Researcher: A tyrosine with several phenylalanines nearby marks this site on the Arc-like DNA binding domain-containing protein from Acinetobacter.

The target sequence is MSNQADHTIVRLRVPPELKQKIEKSAEENNRSQSAEMVARLEQSFESAFFSDEEKAQYGKGFLSGTATALSMLYGNVLNKLEHQYTNNPTPELHLEVEKYKFLIEKLELIADNKDKSPILDEFKKAP

The starting minibinder, with three helices, is SKRELVEKEYFRLANSPENQEEIARMEDEIIEKYDGDPEKILEKIVELGQSFGEMFMDQAEKKFQ

Predicted starting complex, target first:
């Protein structure tokens, strides 16, 4: 329970459109309009809770099911490519084999929430 | 803390069966669209995850603004 002696009264003239937004938001949050305004003012002085990089890492985490499925699919492709390379060791097949090894490694890191680098930057570095 | 509340709401959104079903449909669309181009599929799936992470965190932050 807050000590009301610590609070001050501030009077504001509020445009009608803003008043309506405050009323709607207060109803949605099940609190008084005064409590809604105080919360929003406090929030305006706070920095963003999470950086863009942190947000991206959270997003990658929930893709683990798809990353696992793709890793298995690409594992089947890699097995076929390795068989072909064994029978006909060309530079082109070597590059394809290495490409799929790289893709599977990245997918396994994504599936385990351990991928810390942008996949696109690594593709740009590949020959 | 508010950061902890935002993170909890993020995981609620991300683990929601309705949202997971929608994301799964979008993933299937990517896989179908770029069939035969496994590097592009991986690129687009990673981009999708980054986009949803940003969107869910933005929504969670707004809830506690």
């Amino acid at each position: 329970m807050s000590n009301q002696a610590d609070h001050t009264i501030v009077r504001l003239r509020v445009p009608p459109e803003l008043k309506q937004k405050i009323e709607k938001s207060a109803e949605e949050n099940n609190r008084s309009q005064s409590a809604e305004m105080v919360a929003r003012l406090e929030q305006s002085f706070e920095s963003a809770f999470f950086s863009d990089e942190e947000k991206a890492q959270y997003g990658k985490g929930f893709l683990s099911g798809t990353a696992t499925a793709l890793s298995m699919l690409y594992g089947n492709v890699l097995n076929k490519l390795e068989h072909q390379y064994t029978n006909n060791p060309t530079p082109e097949l070597h590059l394809e084999v290495e490409k799929y090894k790289f893709l599977i490694e990245k997918l396994e890191l994504i599936a385990d929430n351990k991928d810390k680098s942008p996949i696109l930057d690594e593709f740009k570095k590949a020959p | 803390s508010k950061r902890e509340l935002v993170e909890k709401e993020y995981f609620r959104l991300a683990n929601s069966p309705e949202n997971q079903e929608e994301i799964a449909r979008m993933e299937d669309e990517i896989i179908e669209k770029y069939d035969g181009d496994p590097e592009k599929i991986l690129e687009k799936i990673v981009e999708l995850g980054q986009s949803f992470g940003e969107m869910f965190m933005d929504q969670a932050e707004k809830k506690f603004q």

Modeller: Every structure and outcome here is computed, so the verdicts reflect predicted interfaces rather than measured affinities.

Researcher: What happens on changing binder Arg3 to Lys?

Modeller: Arg3, in the first helix, hydrogen-bonds to the backbone of target Phe49, rests on Phe50 and forms a salt bridge with Glu54. Predicted affinity is about the same, so the start remains the running best. Lysine loses the hydrogen bond but keeps the other contacts, which apparently suffices.

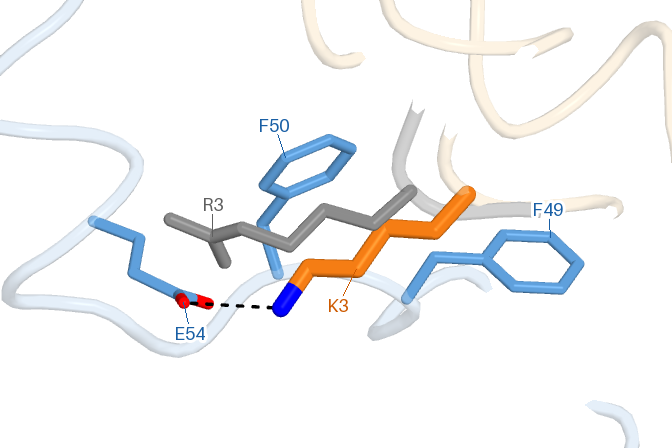
Arg3 to Lys, with the old side chain gray, the new one orange, and target Phe49, Phe50 and Glu54 blue. The close-ups each come from a single predicted structure, whose polar contacts are dashed; only those that persist from model to model count as bonds in the text.

Researcher: And binder Phe11 to Val?

Modeller: Phe11 lies against target Tyr58. Predicted binding hardly moves. Valine makes no steady target contact, while binder Glu7 gains one with target Phe50, so this ring seems dispensable.

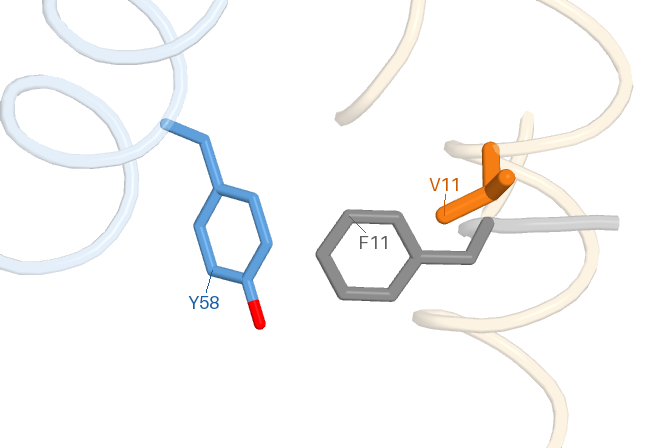
Phe11 to Val, beside target Tyr58.

Researcher: What about its neighbour, Tyr10 to Ile?

Modeller: Tyr10 presses against target Tyr58 and hydrogen-bonds to its backbone. The result is a large predicted loss. The mutant has no reliable modelled pose, but a short, branched side chain probably cannot replace the ring's broad surface.

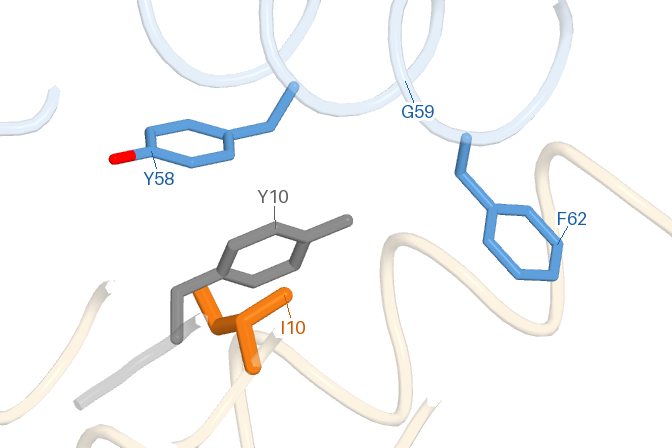
Tyr10 to Ile, with target Tyr58, Gly59 and Phe62.

Researcher: How do binder Glu7 to Ala and Arg25 to Lys fare together?

Modeller: Glu7 touches and hydrogen-bonds to target Tyr58; Arg25, in the second helix, has no steady target contact. Predicted affinity holds level. Ala7 only grazes Tyr58, Lys25 stays clear, and binder Glu61 picks up target Ala48. That hydrogen bond appears optional.

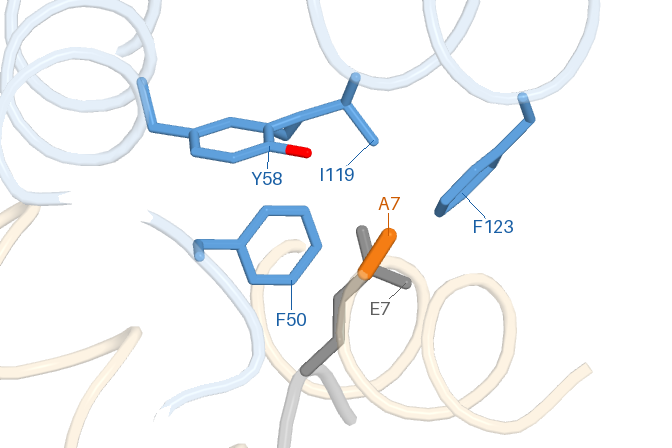
Glu7 to Ala, with target Phe50, Tyr58, Ile119 and Phe123.

Researcher: What does binder Arg3 to Val do?

Modeller: Replacing the arginine that meets target Phe49, Phe50 and Glu54 this way is predicted to impair binding. The pose is uncertain, but valine presumably lacks the reach and charge to suit Glu54.

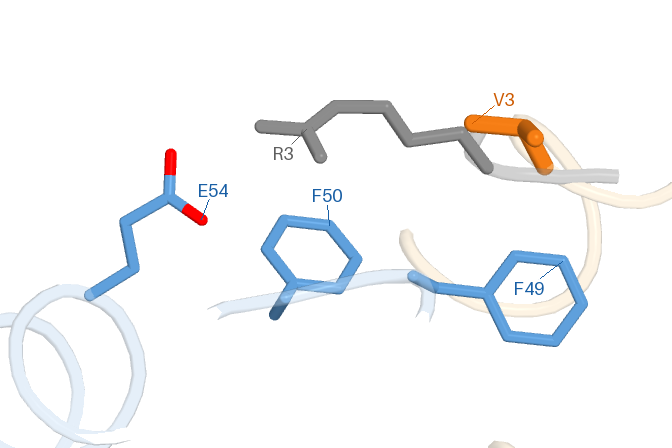
Arg3 to Val, near target Phe49, Phe50 and Glu54.

Researcher: Suppose the binder takes Tyr10 to Met, Glu27 to Gln and Pro38 to Lys.

Modeller: Tyr10 engages target Tyr58, while Glu27 in the second helix brushes target Thr66 and Pro38 in the third brushes Leu103. Predicted affinity is lower. No dependable pose emerges; losing the ring is a plausible cause, though the other changes may contribute.

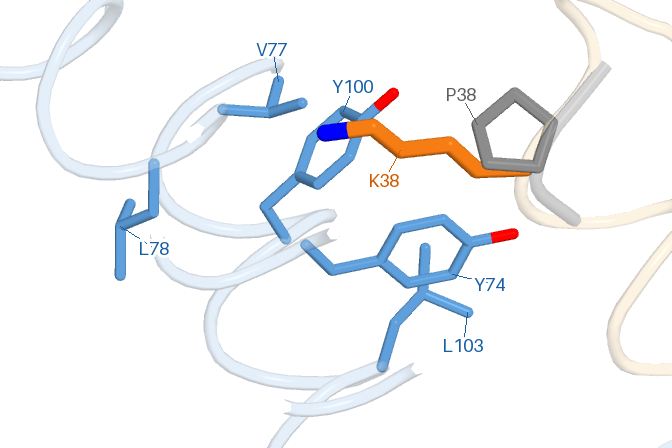
Pro38 to Lys, with target Tyr74, Val77, Leu78, Tyr100 and Leu103.

Researcher: And binder Arg3 to Lys with Tyr10 to Phe?

Modeller: The old residues hydrogen-bond to the target backbone at Phe49 and Tyr58, respectively. Predicted binding is essentially unchanged. Phe10 lies against target Tyr58 and Phe62, suggesting that the ring matters more than the hydroxyl. Lys3 keeps only target Phe50, so a steady salt bridge seems unnecessary.

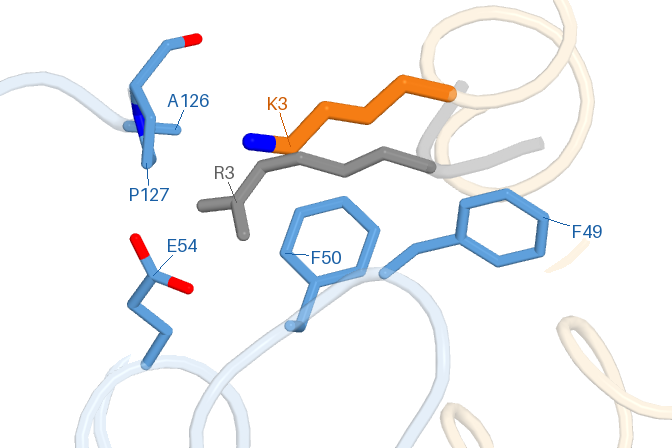
Arg3 to Lys, with target residues including Phe49, Phe50 and Glu54.

Researcher: What about binder Arg3 to Tyr?

Modeller: This puts a ring where arginine met target Phe49, Phe50 and Glu54. It gives a predicted loss. The new contacts are unclear, but bulk apparently cannot substitute for a flexible, positive side chain.

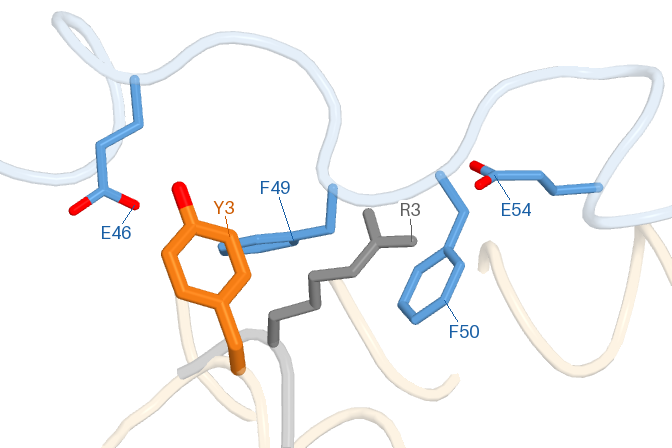
Arg3 to Tyr, near target Glu46, Phe49, Phe50 and Glu54.

Researcher: And binder Arg3 to Leu with Glu39 to Gly?

Modeller: Arg3 has those same three partners; Glu39, in the third helix, has no steady one. The pair is predicted to impair binding, and the pose is unresolved. Leucine's lack of charge fits the pattern, although glycine could also loosen the helix.

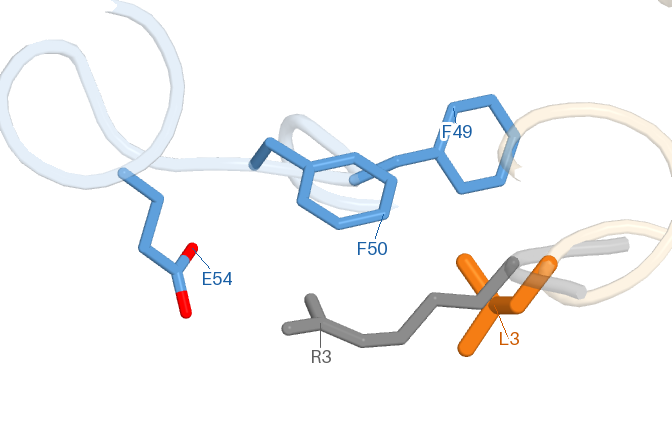
Arg3 to Leu, beside target Phe49, Phe50 and Glu54.

Researcher: How about binder Lys2 to Ala, Glu7 to Asp and Ile31 to Val?

Modeller: Lys2 rests on target Phe49, Glu7 hydrogen-bonds to Tyr58, and Ile31, in the second helix, grazes Leu70. Predicted affinity is higher, and this mutant becomes the running best. Ala2 and Asp7 preserve the old contacts, Val31 lightly meets target Tyr74, Lys99 and Tyr100, and binder Glu27 now sits against target Leu70. The second helix may settle better, but no single change can take the credit.

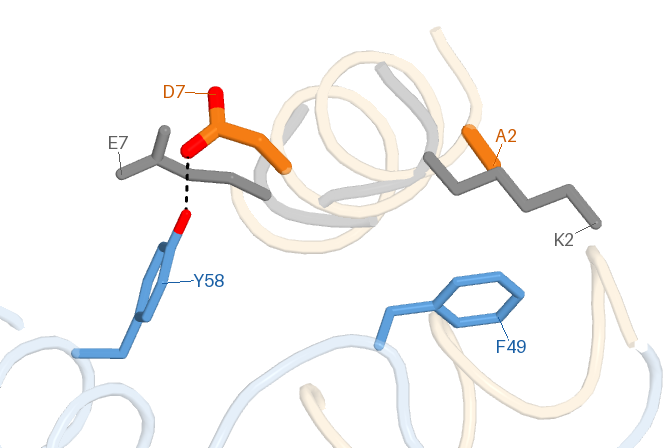
Glu7 to Asp and Lys2 to Ala, with target Phe49 and Tyr58.

Researcher: From there, what of binder Ala2 to Lys, Arg3 to Lys and Gly49 to Ile?

Modeller: Ala2 touches target Phe49, Arg3 spans Phe49, Phe50 and Glu54, and Gly49, in the third helix, just reaches target Phe62 and Leu63. Predicted affinity is far lower. Without a trustworthy pose, contacts cannot explain it, and each lysine was tolerated in earlier designs.

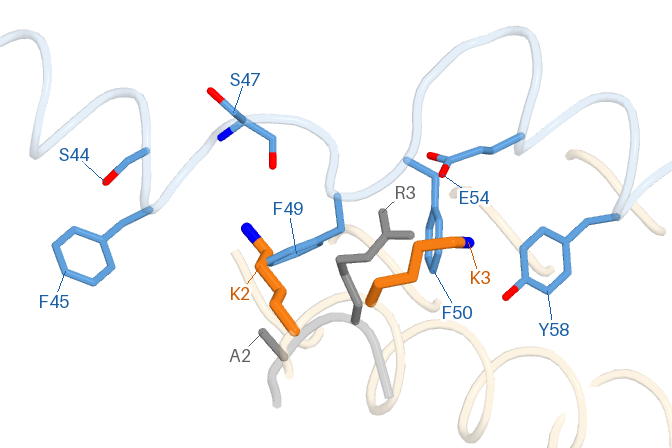
Arg3 to Lys and Ala2 to Lys, with target residues including Phe49, Phe50 and Glu54.

Researcher: And binder Arg3 to Glu alone?

Modeller: That reverses the charge of the residue paired with target Glu54. A large predicted loss follows. The pose is uncertain, but repulsion between the two acids is a likely reason.

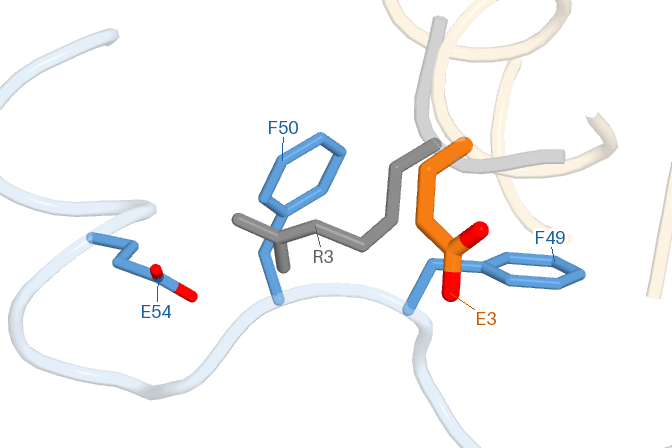
Arg3 to Glu, near target Phe49, Phe50 and Glu54.

Researcher: What comes of binder Phe11 to Leu with Gly49 to Ile?

Modeller: Phe11 leans on target Tyr58, and Gly49 skims Phe62 and Leu63. This is a large predicted gain, and both changes enter the running best. Leu11 has no steady contact, whereas Ile49 nestles against target Phe62, Leu63 and Thr66. Binder Val46 gains target Leu63, while binder Phe52 loses Phe62. Isoleucine plausibly fills a hydrophobic gap, but it is not tested alone, and its poor showing alongside the two lysines suggests that context matters.

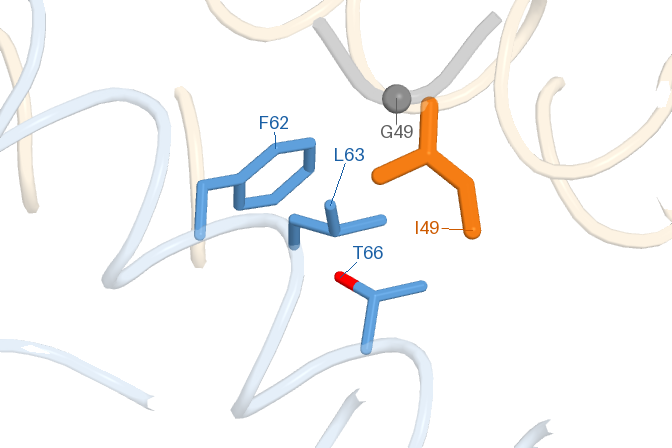
Gly49 to Ile, with target Phe62, Leu63 and Thr66.

Researcher: What about binder Glu27 to Ala?

Modeller: Glu27 lies against target Leu70. The change is predicted to improve binding and joins the running best. Alanine keeps that contact, perhaps sparing the cost of a charge against a hydrophobic surface. Binder Gln20 gains a hydrogen bond to target Thr66, and binder Val31 and Leu42 settle on Lys99 and Ile110, respectively. A few contacts go, including binder Glu61's hydrogen bond to the target Phe50 backbone.

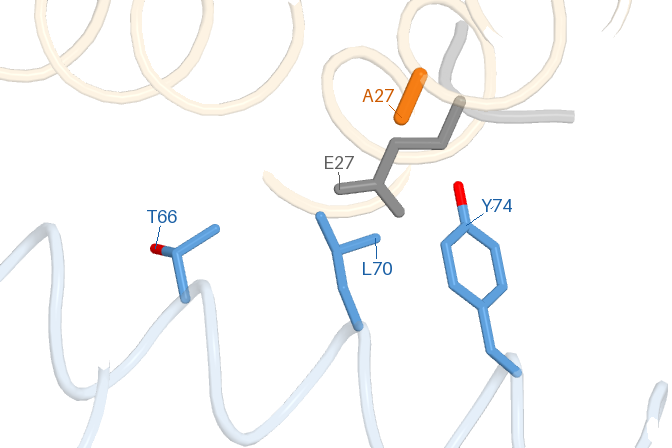
Glu27 to Ala, with target Thr66, Leu70 and Tyr74.

Researcher: And Gln65 to Glu, at the binder's tail?

Modeller: Gln65 only brushes target Ser47 and Phe49. Predicted affinity is similar. Glutamate still grazes Phe49, and the position is probably too peripheral to matter much.

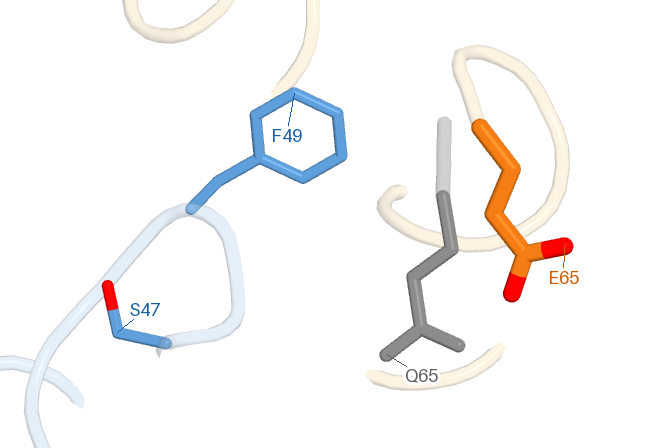
Gln65 to Glu, beside target Ser47 and Phe49.

Researcher: How do binder Tyr10 to Met and Ala27 to Ile fare?

Modeller: Tyr10 holds target Tyr58, and Ala27 touches Leu70. Together the changes are predicted to impair binding severely. Met10 shifts to target Phe62 and Ile27 to Leu103. Among other rearrangements, binder Arg3 and Gln20 lose their hydrogen bonds to target Phe49 and Thr66. The missing ring, the added bulk or both may displace the binder.

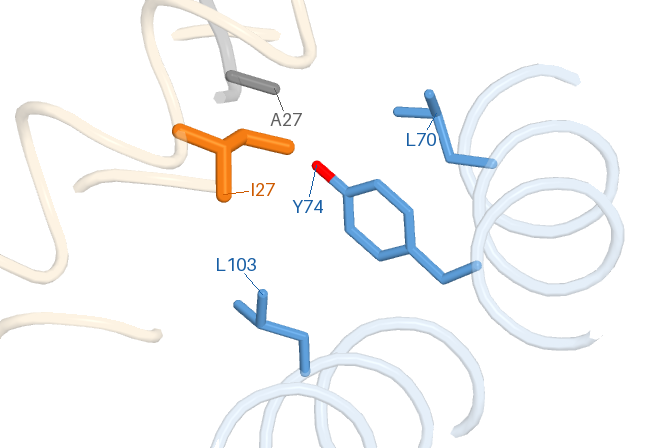
Ala27 to Ile, with target Leu70, Tyr74 and Leu103.

Researcher: What about Leu42 to Met, Ile45 to Pro and Ile49 to Lys in the binder's third helix?

Modeller: Leu42 sits against target Lys106, Leu107 and Ile110; Ile45 grazes Leu70, Tyr74 and Leu107; Ile49 covers Phe62, Leu63 and Thr66. The predicted loss is large, with no reliable pose. Proline could break the helix and lysine could bury a charge, but their effects cannot be separated.

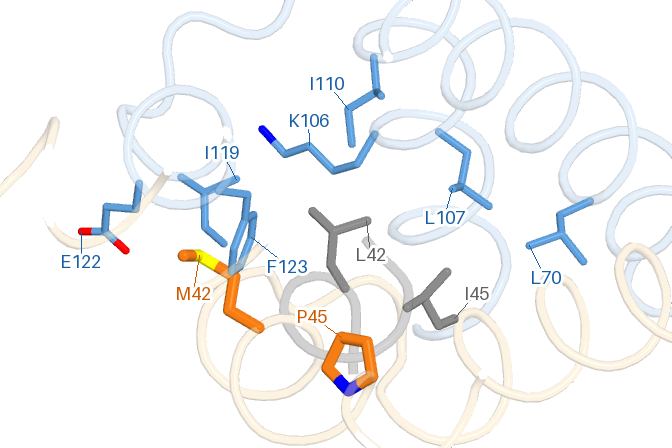
Leu42 to Met and Ile45 to Pro, with target residues including Leu70, Lys106, Leu107 and Ile110.

Researcher: And Glu47 to Tyr on that helix?

Modeller: Glu47 has no steady target partner. Predicted binding stays much the same. Tyrosine finds none either, so the position probably lies outside the interface.

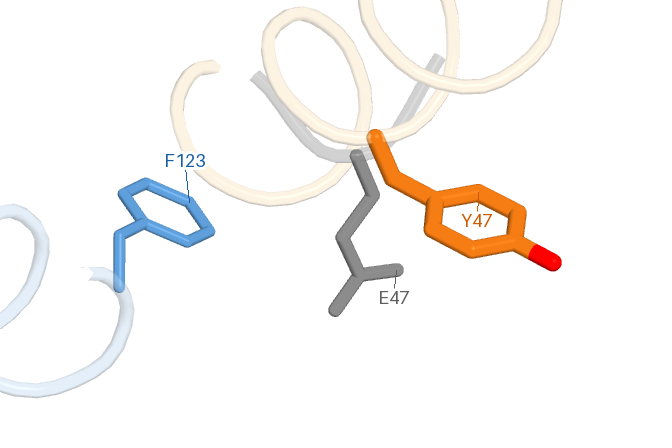
Glu47 to Tyr, with target Phe123.

Researcher: What do Arg3 to Lys and Tyr10 to Phe do in this running best?

Modeller: Arg3 still meets target Phe49, Phe50 and Glu54, and Tyr10 meets Tyr58. Predicted affinity is again about equal. The replacements keep those partners without the backbone hydrogen bonds, suggesting that charge and ring are what count.

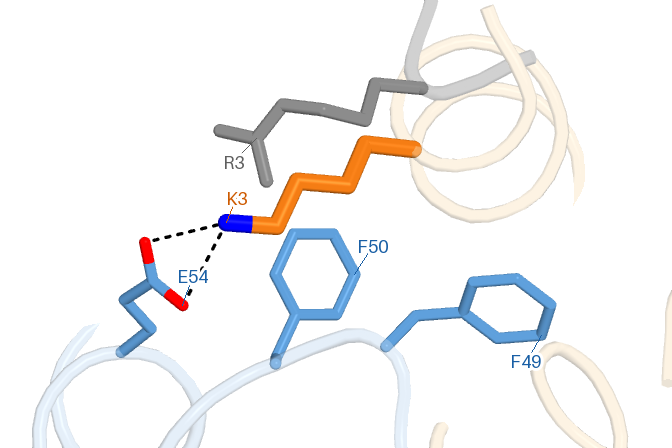
Arg3 to Lys, beside target Phe49, Phe50 and Glu54.

Researcher: Which design comes out best overall?

Modeller: The one carrying Lys2 to Ala, Glu7 to Asp, Phe11 to Leu, Glu27 to Ala, Ile31 to Val and Gly49 to Ile. Its interface is confidently modelled, and its predicted affinity is far higher than the start's.

Its sequence is SARELVDKEYLRLANSPENQEEIARMADEIVEKYDGDPEKILEKIVELIQSFGEMFMDQAEKKFQ

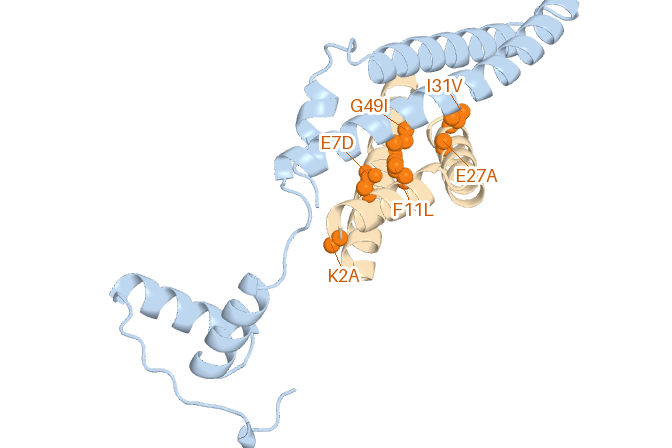
The final complex, target pale blue and binder pale orange, with side chains that differ from the start as orange spheres.

Researcher: So what does this target want from a binder?

Modeller: The predictions favor a long, positive side chain, Arg or Lys, at binder position 3, beside target Phe49, Phe50 and Glu54. At position 10 they favor an aromatic ring, Tyr or Phe, against target Tyr58, and at 27 a small alanine against target Leu70. The best design also sets hydrophobic Ile49 on target Phe62, Leu63 and Thr66, though its benefit seems to depend on context, and Leu42 on target Lys106, Leu107 and Ile110. Binder positions 7, 11, 47 and 65 tolerate the replacements tried.

The predictions disfavor neutral or especially acidic residues at binder position 3, and losing the ring at 10. Less certainly, since the evidence comes from combined changes, they argue against bulk at 27, proline within the third helix and a charge at 49.